A binder for this Immunity protein 35 domain-containing protein from Actinomycetes had to cover a β-sheet face where nonpolar side chains lie among charged and polar ones. Burying the nonpolar surface meant also taking water away from neighbours that would need new partners.

Target sequence: MEASYYRAQSEDGDFIDDPSEDALFMLFSDLNDAHNTFVVIRPYTDDPPWYASVTVRDGGYEVVRRDTARREHEVATETSIHRIANDLTIWLAARDRDG

Starting minibinder, 72 residues: NNGKFAGFSLSERHIIRKMLIAAMPPIKGMIESPKVSGEDKRELKLLFTIVSSAKRDVEKEIREAEEELANQ

Predicted structure:
């Protein structure tokens, strides 16, 4: 099982496969409300069993975590891209383990 | 010829590319529409990135096939 194969991709098309925390921070730093409003992180499957996303919203960022196998569907608002990158790195690492 | 689109001819890859390009503006329009629920928009963002990634992949495999033909 190769759970290490996932992609973070922004609306503008920039992407990083199997991103580090610093790579996620870099992608989130390029978010803006004009032309690059979201990043989606998903596995390389046709019907992804989980994904996360970060979207610019007034006053911060909307962070989505969905994992169907764990019955997880969380939507939160955050203001710090450092915290988002850290928290999502931890969350993504847990997708690589037995659930 | 081990790419994601290896089972398709060069002509078929061009058709697939056109279909993927044509799909992107309507998906983005729905993401931006006030008539679409927030939950549906989240799923549409996921779909948009899948389509965008597939388009990039088929473009790469078109370029590789054309370069190979040019070197014959």
């Amino acid at each position: 099982m190769e759970a290490s194969y996932y992609r973070a991709q922004s609306e503008d098309g920039d992407f990083i496969d199997d991103p580090s925390e610093d790579a996620l921070f870099m992608l989130f730093s390029d978010l803006n409300d004009a032309h690059n409003t979201f990043v989606v992180i998903r596995p390389y499957t046709d019907d992804p069993p989980w994904y996360a996303s970060v979207t610019v919203r007034d006053g911060g960022y909307e962070v989505v975590r969905r994992d169907t196998a764990r019955r997880e569907h969380e939507v939160a608002t955050e203001t710090s891209i450092h915290r988002i990158a850290n928290d999502l790195t931890i969350w993504l690492a847990a997708r690589d383990r037995d659930g | 010829n081990n790419g994601k689109f290896a089972g398709f001819s060069l002509s078929e890859r061009h058709i697939i590319r056109k279909m993927l390009i044509a799909a992107m503006p309507p998906i983005k329009g729905m993401i931006e529409s006030p008539k679409v629920s927030g939950e549906d928009k989240r799923e549409l963002k996921l779909l948009f990135t899948i389509v965008s990634s597939a388009k990039r992949d088929v473009e790469k495999e078109i370029r590789e096939a054309e370069e190979e033909l040019a070197n014959q």

The binder laid its second helix across the sheet, with its first helix contributing a smaller patch. All structures and effects on binding were computed from a model of the interface, and none was measured.

## Candidate 1: K28N

Lys28, in the binder's first helix, packed against target Glu11 and formed a salt bridge with it. With K28N, the modelled interface deteriorated sharply, and the starting design remained the current lead. No reliable pose emerged, probably because short, neutral asparagine could not replace the ion pair.

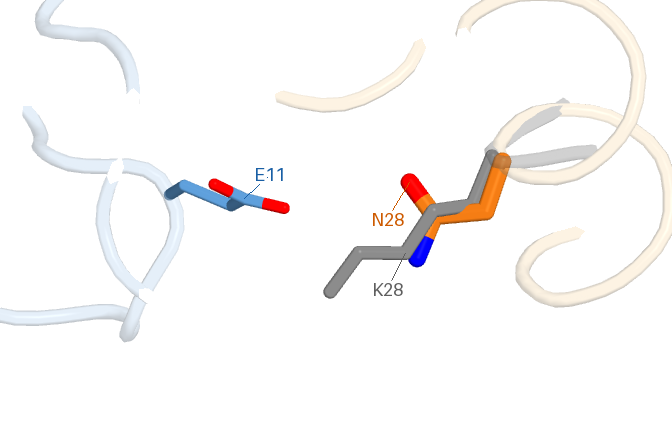
K28N is overlaid on the earlier pose, with the old side chain gray, the new one orange and target Glu11 blue. In every panel, a dashed line is a polar contact in that particular model; the text follows the consensus of the predictions, so the two can differ.

## Candidate 2: L46M

L46M changed a second-helix leucine that rested against target Arg42, Pro48 and Tyr51. The modelled interface deteriorated. Methionine touched the same residues, so the contacts did not explain the loss, though its flexible chain may have cost more to immobilize.

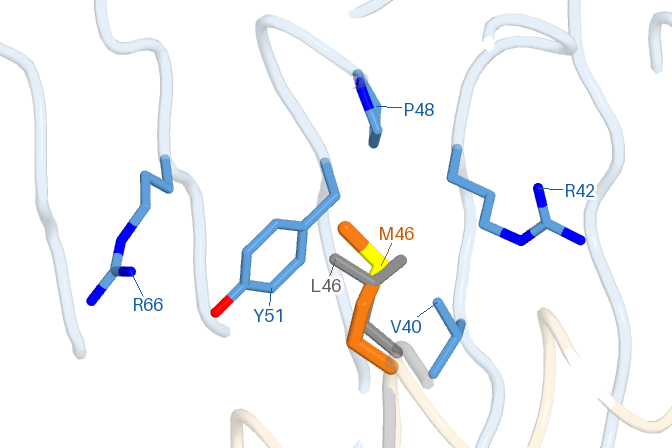
L46M is shown with target Arg42, Pro48 and Tyr51.

## Candidate 3: K45R

Lys45, in the binder's second helix, lay against target Phe38 and hydrogen-bonded to Thr55. K45R improved the modelled interface and was carried into the current lead. Arginine packed against both residues, without the hydrogen bond. Its broad guanidinium group may have added enough surface to offset the nearby positive charge of target Arg57.

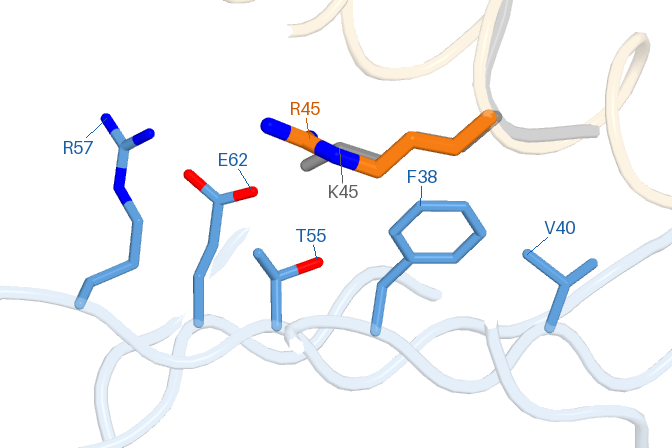
K45R is shown with target Phe38, Thr55 and Arg57.

## Candidate 4: E43R

E43R reversed the charge of a second-helix glutamate that hydrogen-bonded to target Tyr51 and paired with Arg66. The modelled interface deteriorated severely. The binder could not be placed with confidence, plausibly because attraction to Arg66 had become repulsion.

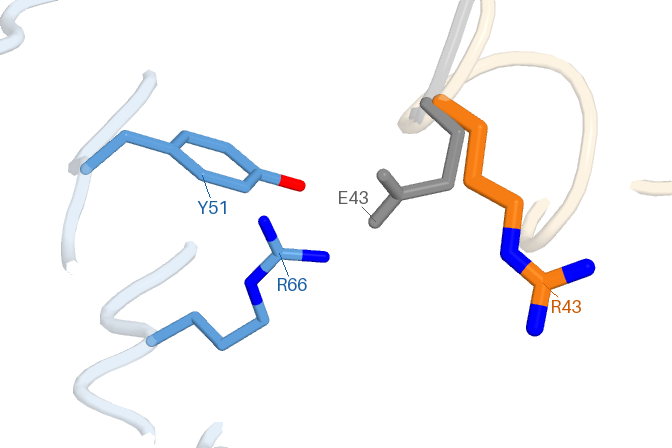
E43R is overlaid on the earlier pose beside target Tyr51 and Arg66.

## Candidate 5: L46M

L46M was tried again, now alongside binder Arg45, with the leucine still touching target Arg42, Pro48 and Tyr51. This time the modelled interface deteriorated greatly. Methionine kept those partners, but binder Lys4, Ile50 and Ser53 lost their respective contacts with target Asp46, Pro48 and Arg42, suggesting a shift in how the binder sat.

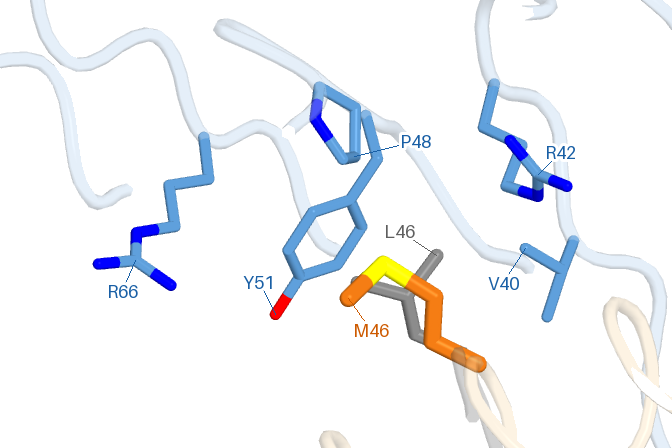
L46M appears among target Val40, Arg42, Pro48 and Tyr51.

## Candidate 6: I31M

Ile31, in the binder's first helix, packed against target Phe38. After I31M, the modelled interface deteriorated badly, leaving no dependable pose. Both side chains are nonpolar, so isoleucine's compact, branched shape was probably what suited the ring.

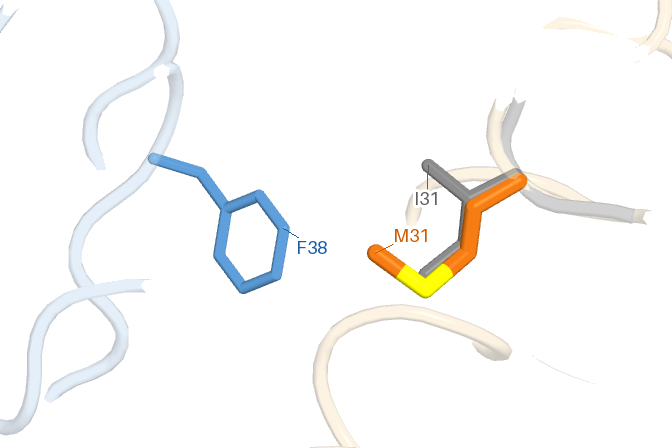
I31M is overlaid on the earlier pose beside target Phe38.

## Candidate 7: L46E

L46E put a carboxylate where the binder's leucine met target Arg42, Pro48 and Tyr51. A large deterioration of the modelled interface followed, and the pose became uncertain. The neighbouring arginine apparently could not repay the cost of stripping water from a charge at this packed site.

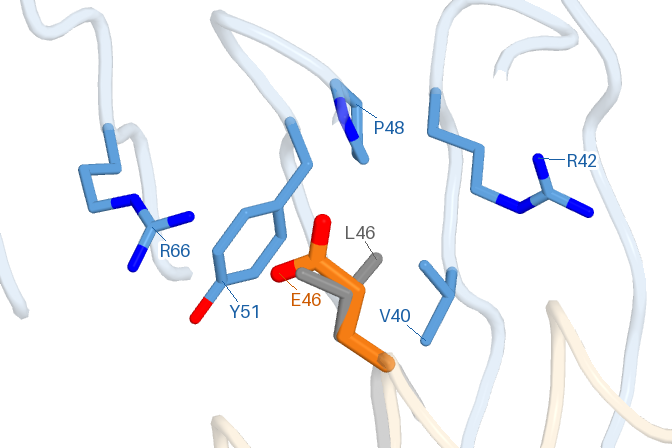
L46E is overlaid on the earlier pose near target Arg42, Pro48 and Tyr51.

## Candidate 8: E39D

Glu39, early in the binder's second helix, only grazed target His73 in the current lead. E39D left the modelled interface essentially unchanged and was not kept. The shorter aspartate made no persistent target contact, which suggested that little had depended on this peripheral residue.

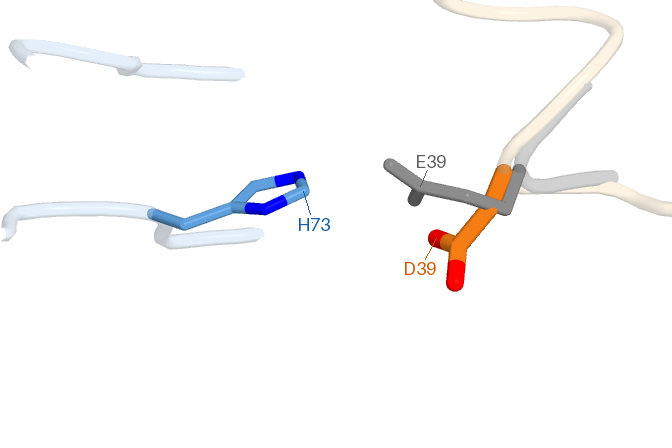
E39D is shown with target His73.

## Candidate 9: R45V

R45V replaced the binder arginine lying against target Phe38 and Thr55, near Arg57. The modelled interface deteriorated steeply. Valine touched only Phe38, and the loss of reach and charge seemingly outweighed any relief from repulsion by Arg57.

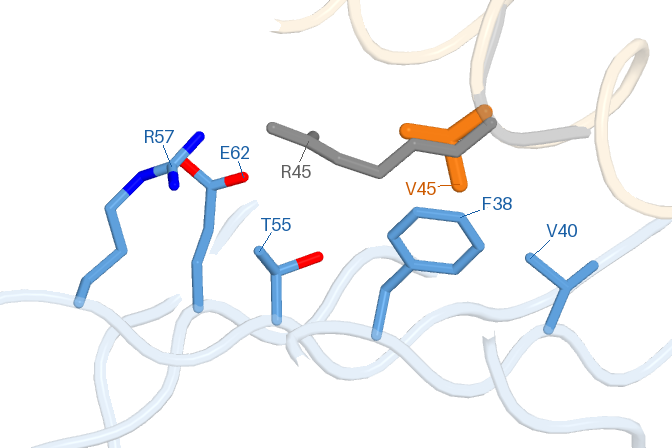
R45V is shown with target Phe38, Thr55 and Arg57.

## Candidate 10: L46D

With L46D, a short acid replaced the binder leucine nestled against target Arg42, Pro48 and Tyr51. The modelled interface deteriorated severely, and no trustworthy pose remained. Aspartate likely gave up nonpolar contact while also forcing a charge out of water.

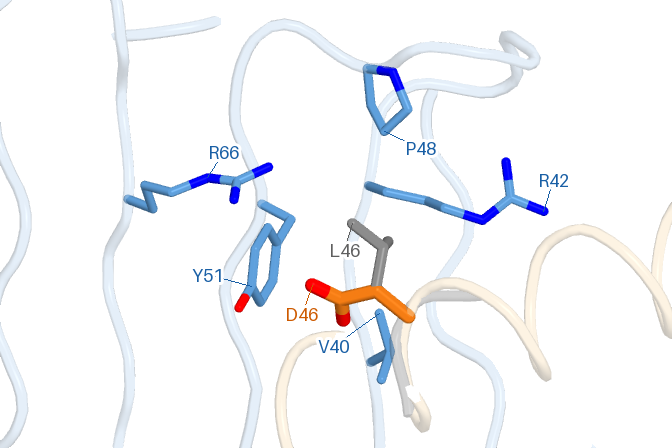
L46D is overlaid on the earlier pose near target Arg42, Pro48 and Tyr51.

## Candidate 11: L46F

L46F brought an aromatic ring to the same leucine site beside target Arg42, Pro48 and Tyr51. The modelled interface deteriorated. Phenylalanine retained those contacts and binder Thr49 gained a hydrogen bond to target Arg42, but binder Lys4, Ile50 and Ser53 lost their links to Asp46, Pro48 and Arg42. The bulkier ring may have displaced the helix.

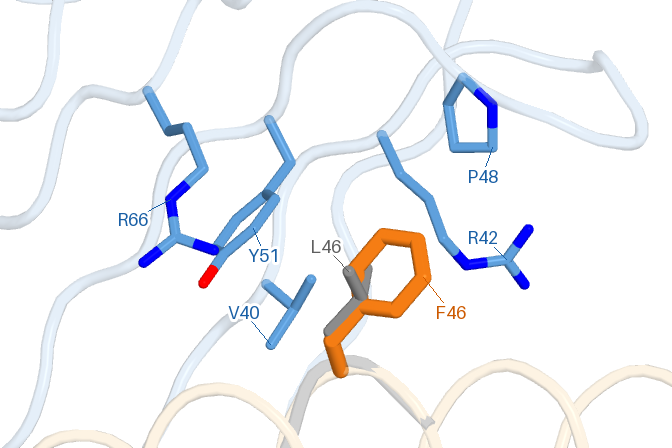
L46F is shown with target Arg42, Pro48 and Tyr51.

## Candidate 12: E43I

E43I removed the binder carboxylate that engaged target Tyr51 and Arg66. The result was a deterioration of the modelled interface. Isoleucine merely brushed both residues, and binder Ser53 lost its hydrogen bond to target Arg42. A hydrocarbon presumably offered these polar groups little, though it avoided the repulsion expected of arginine.

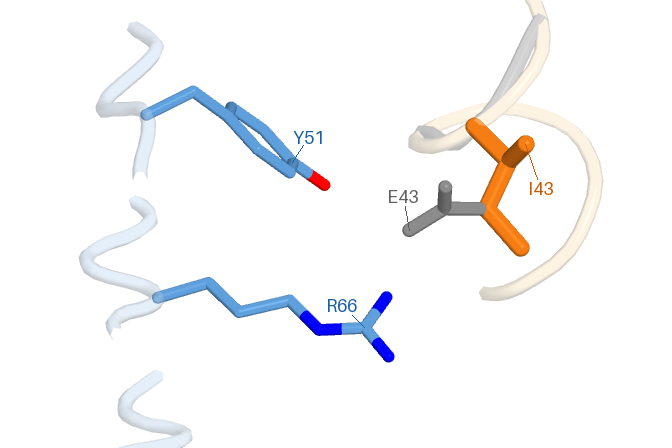
E43I is shown with target Tyr51 and Arg66.

## Candidate 13: I50A

Ile50, one turn beyond binder Leu46, packed against target Arg42 and Pro48. When I50A trimmed it to a methyl group, the modelled interface deteriorated sharply. No pose was convincing, probably because alanine left this patch poorly covered.

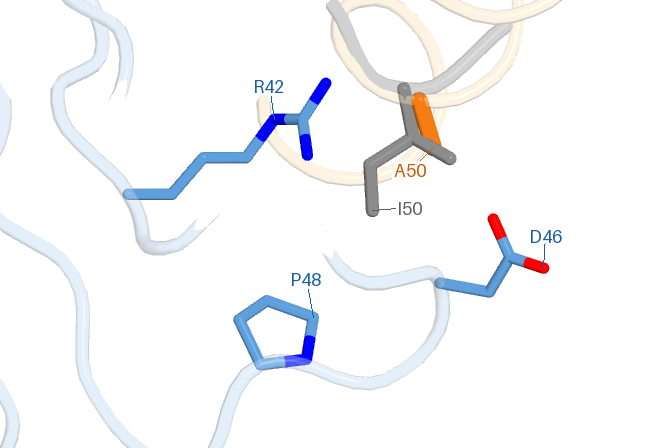
I50A is overlaid on the earlier pose near target Arg42, Asp46 and Pro48.

## Candidate 14: R45Y

R45Y set a phenol ring where the binder's arginine contacted target Phe38 and Thr55. The modelled interface deteriorated greatly, with no well-defined pose. Rigid, neutral tyrosine perhaps could neither follow arginine's path nor replace its charge.

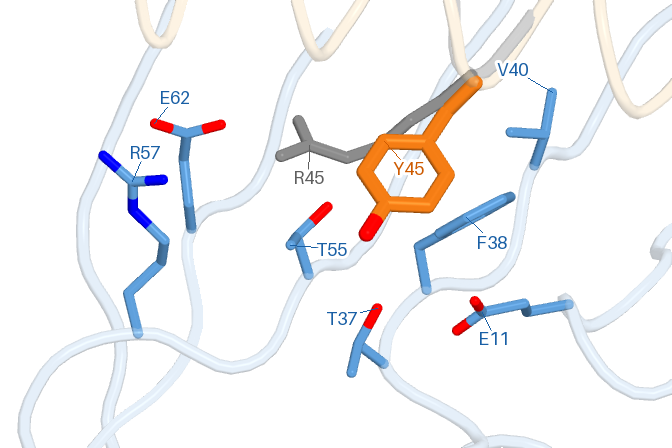
R45Y is overlaid on the earlier pose near target Phe38, Thr55 and Arg57.

## Candidate 15: L46Y

L46Y exchanged the binder leucine facing target Arg42, Pro48 and Tyr51 for tyrosine. The modelled interface deteriorated. Tyrosine kept Arg42 and Tyr51, but both it and binder Ile50 were out of contact with Pro48. Binder Lys4 and Asp57 also lost target Asp46 and Tyr44, respectively, suggesting that the ring pushed the binder away from that loop.

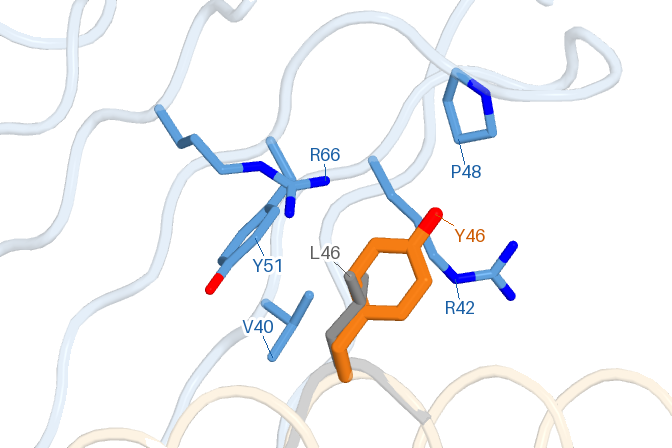
L46Y is shown with target Arg42, Pro48 and Tyr51.

## Candidate 16: R45E

R45E reversed the charge of the binder arginine beside target Phe38, Thr55 and Arg57. The modelled interface deteriorated badly. Glutamate still touched Phe38 and hydrogen-bonded to Thr55, while the binder's own Arg42 lost target Val75. These modest changes hardly explained the result, but repulsion from nearby target Glu62 may have contributed.

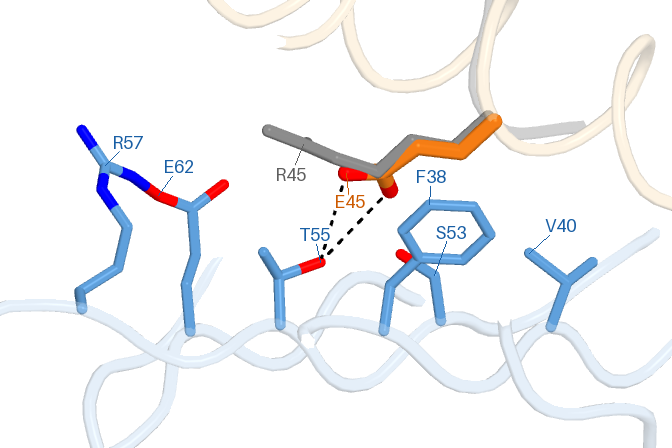
R45E is shown with target Phe38, Thr55, Arg57 and Glu62.

## Candidate 17: R42Y

Binder Arg42, in the second helix, formed a salt bridge with target Glu62 and lay across Val64 and Val75. With R42Y, the modelled interface held about level, and the edit was not retained. Tyrosine hydrogen-bonded to Glu62 and packed against it, both valines and His73. Binder Glu39 gained polar contacts with target Arg66 and His73, as did binder Thr49 with target Arg42, perhaps balancing the lost ion pair.

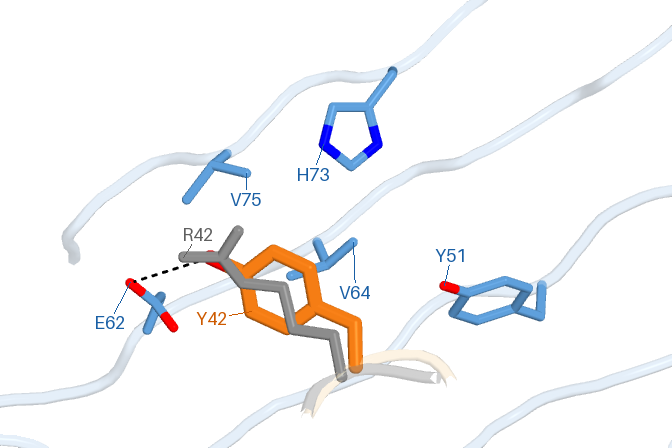
R42Y is shown with target Glu62, Val64, His73 and Val75.

## Candidate 18: T49V

Thr49, midway along the binder's second helix, rested on target Val40. T49V swapped its hydroxyl for a methyl group. The modelled interface improved, making this candidate the current lead. Valine packed against target Gln9 and Val40, and a backbone hydrogen bond linked it to target Arg42, although binder Ile50 lost contact with that arginine. A nonpolar group of similar shape probably suited Val40 better.

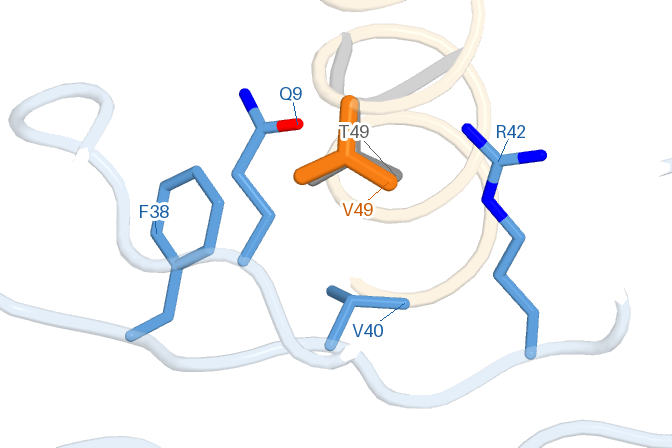
T49V is shown with target Gln9, Val40 and Arg42.

## Candidate 19: R56Q

Farther along that helix, binder Arg56 hydrogen-bonded to the backbone of target Gly13 and packed against Phe15, close to Arg7. R56Q improved the modelled interface and was kept. Glutamine preserved the Gly13 and Phe15 contacts, while binder Ser53 traded a hydrogen bond with target Gln9 for one with Tyr44. The likely benefit was removal of a positive charge beside Arg7.

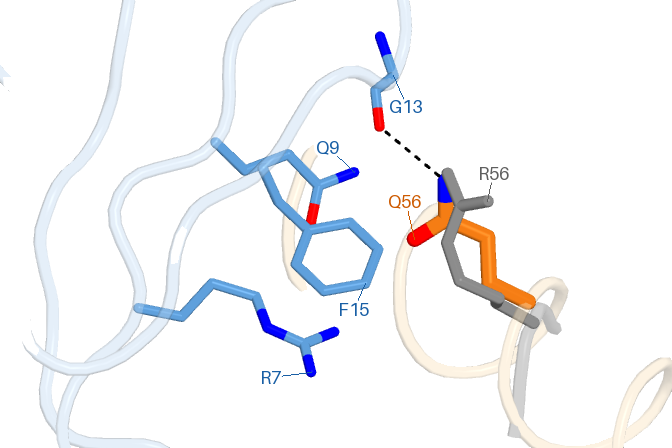
R56Q is shown with target Arg7, Gly13 and Phe15.

## The resulting design

The best design overall carried K45R/T49V/R56Q. Its modelled interface was confidently predicted and greatly improved over that of the starting design.

Final sequence: NNGKFAGFSLSERHIIRKMLIAAMPPIKGMIESPKVSGEDKRELRLLFVIVSSAKQDVEKEIREAEEELANQ

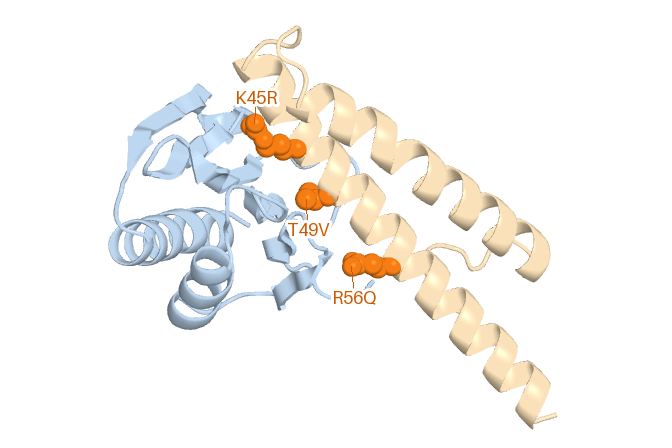
The final complex is shown with the target pale blue, the binder pale orange and the K45R/T49V/R56Q side chains as orange spheres.

The predictions favored a core of branched aliphatic binder residues: Ile31 against target Phe38, Leu46 among Arg42, Pro48 and Tyr51, Val49 on Val40, and Ile50 against target Arg42. Shape seemed to matter as well as hydrophobicity, since methionine fared poorly at 31 and 46, as did aromatic rings at 46 and alanine at 50. Acids at 46 were strongly disfavored.

Around that core, the predictions favored binder Lys28 paired with target Glu11, and binder Glu43 with target Tyr51 and Arg66. Removing either charge, or reversing that of Glu43, was costly. Position 45 did best with long, positively charged arginine across target Phe38 and Thr55, and poorly with short, aromatic or acidic replacements. Position 56 preferred a neutral hydrogen-bonding side chain to a cation beside target Arg7. Binder positions 39 and 42 each tolerated the one alternative tried, so the predicted room for variation lay at that edge of the interface.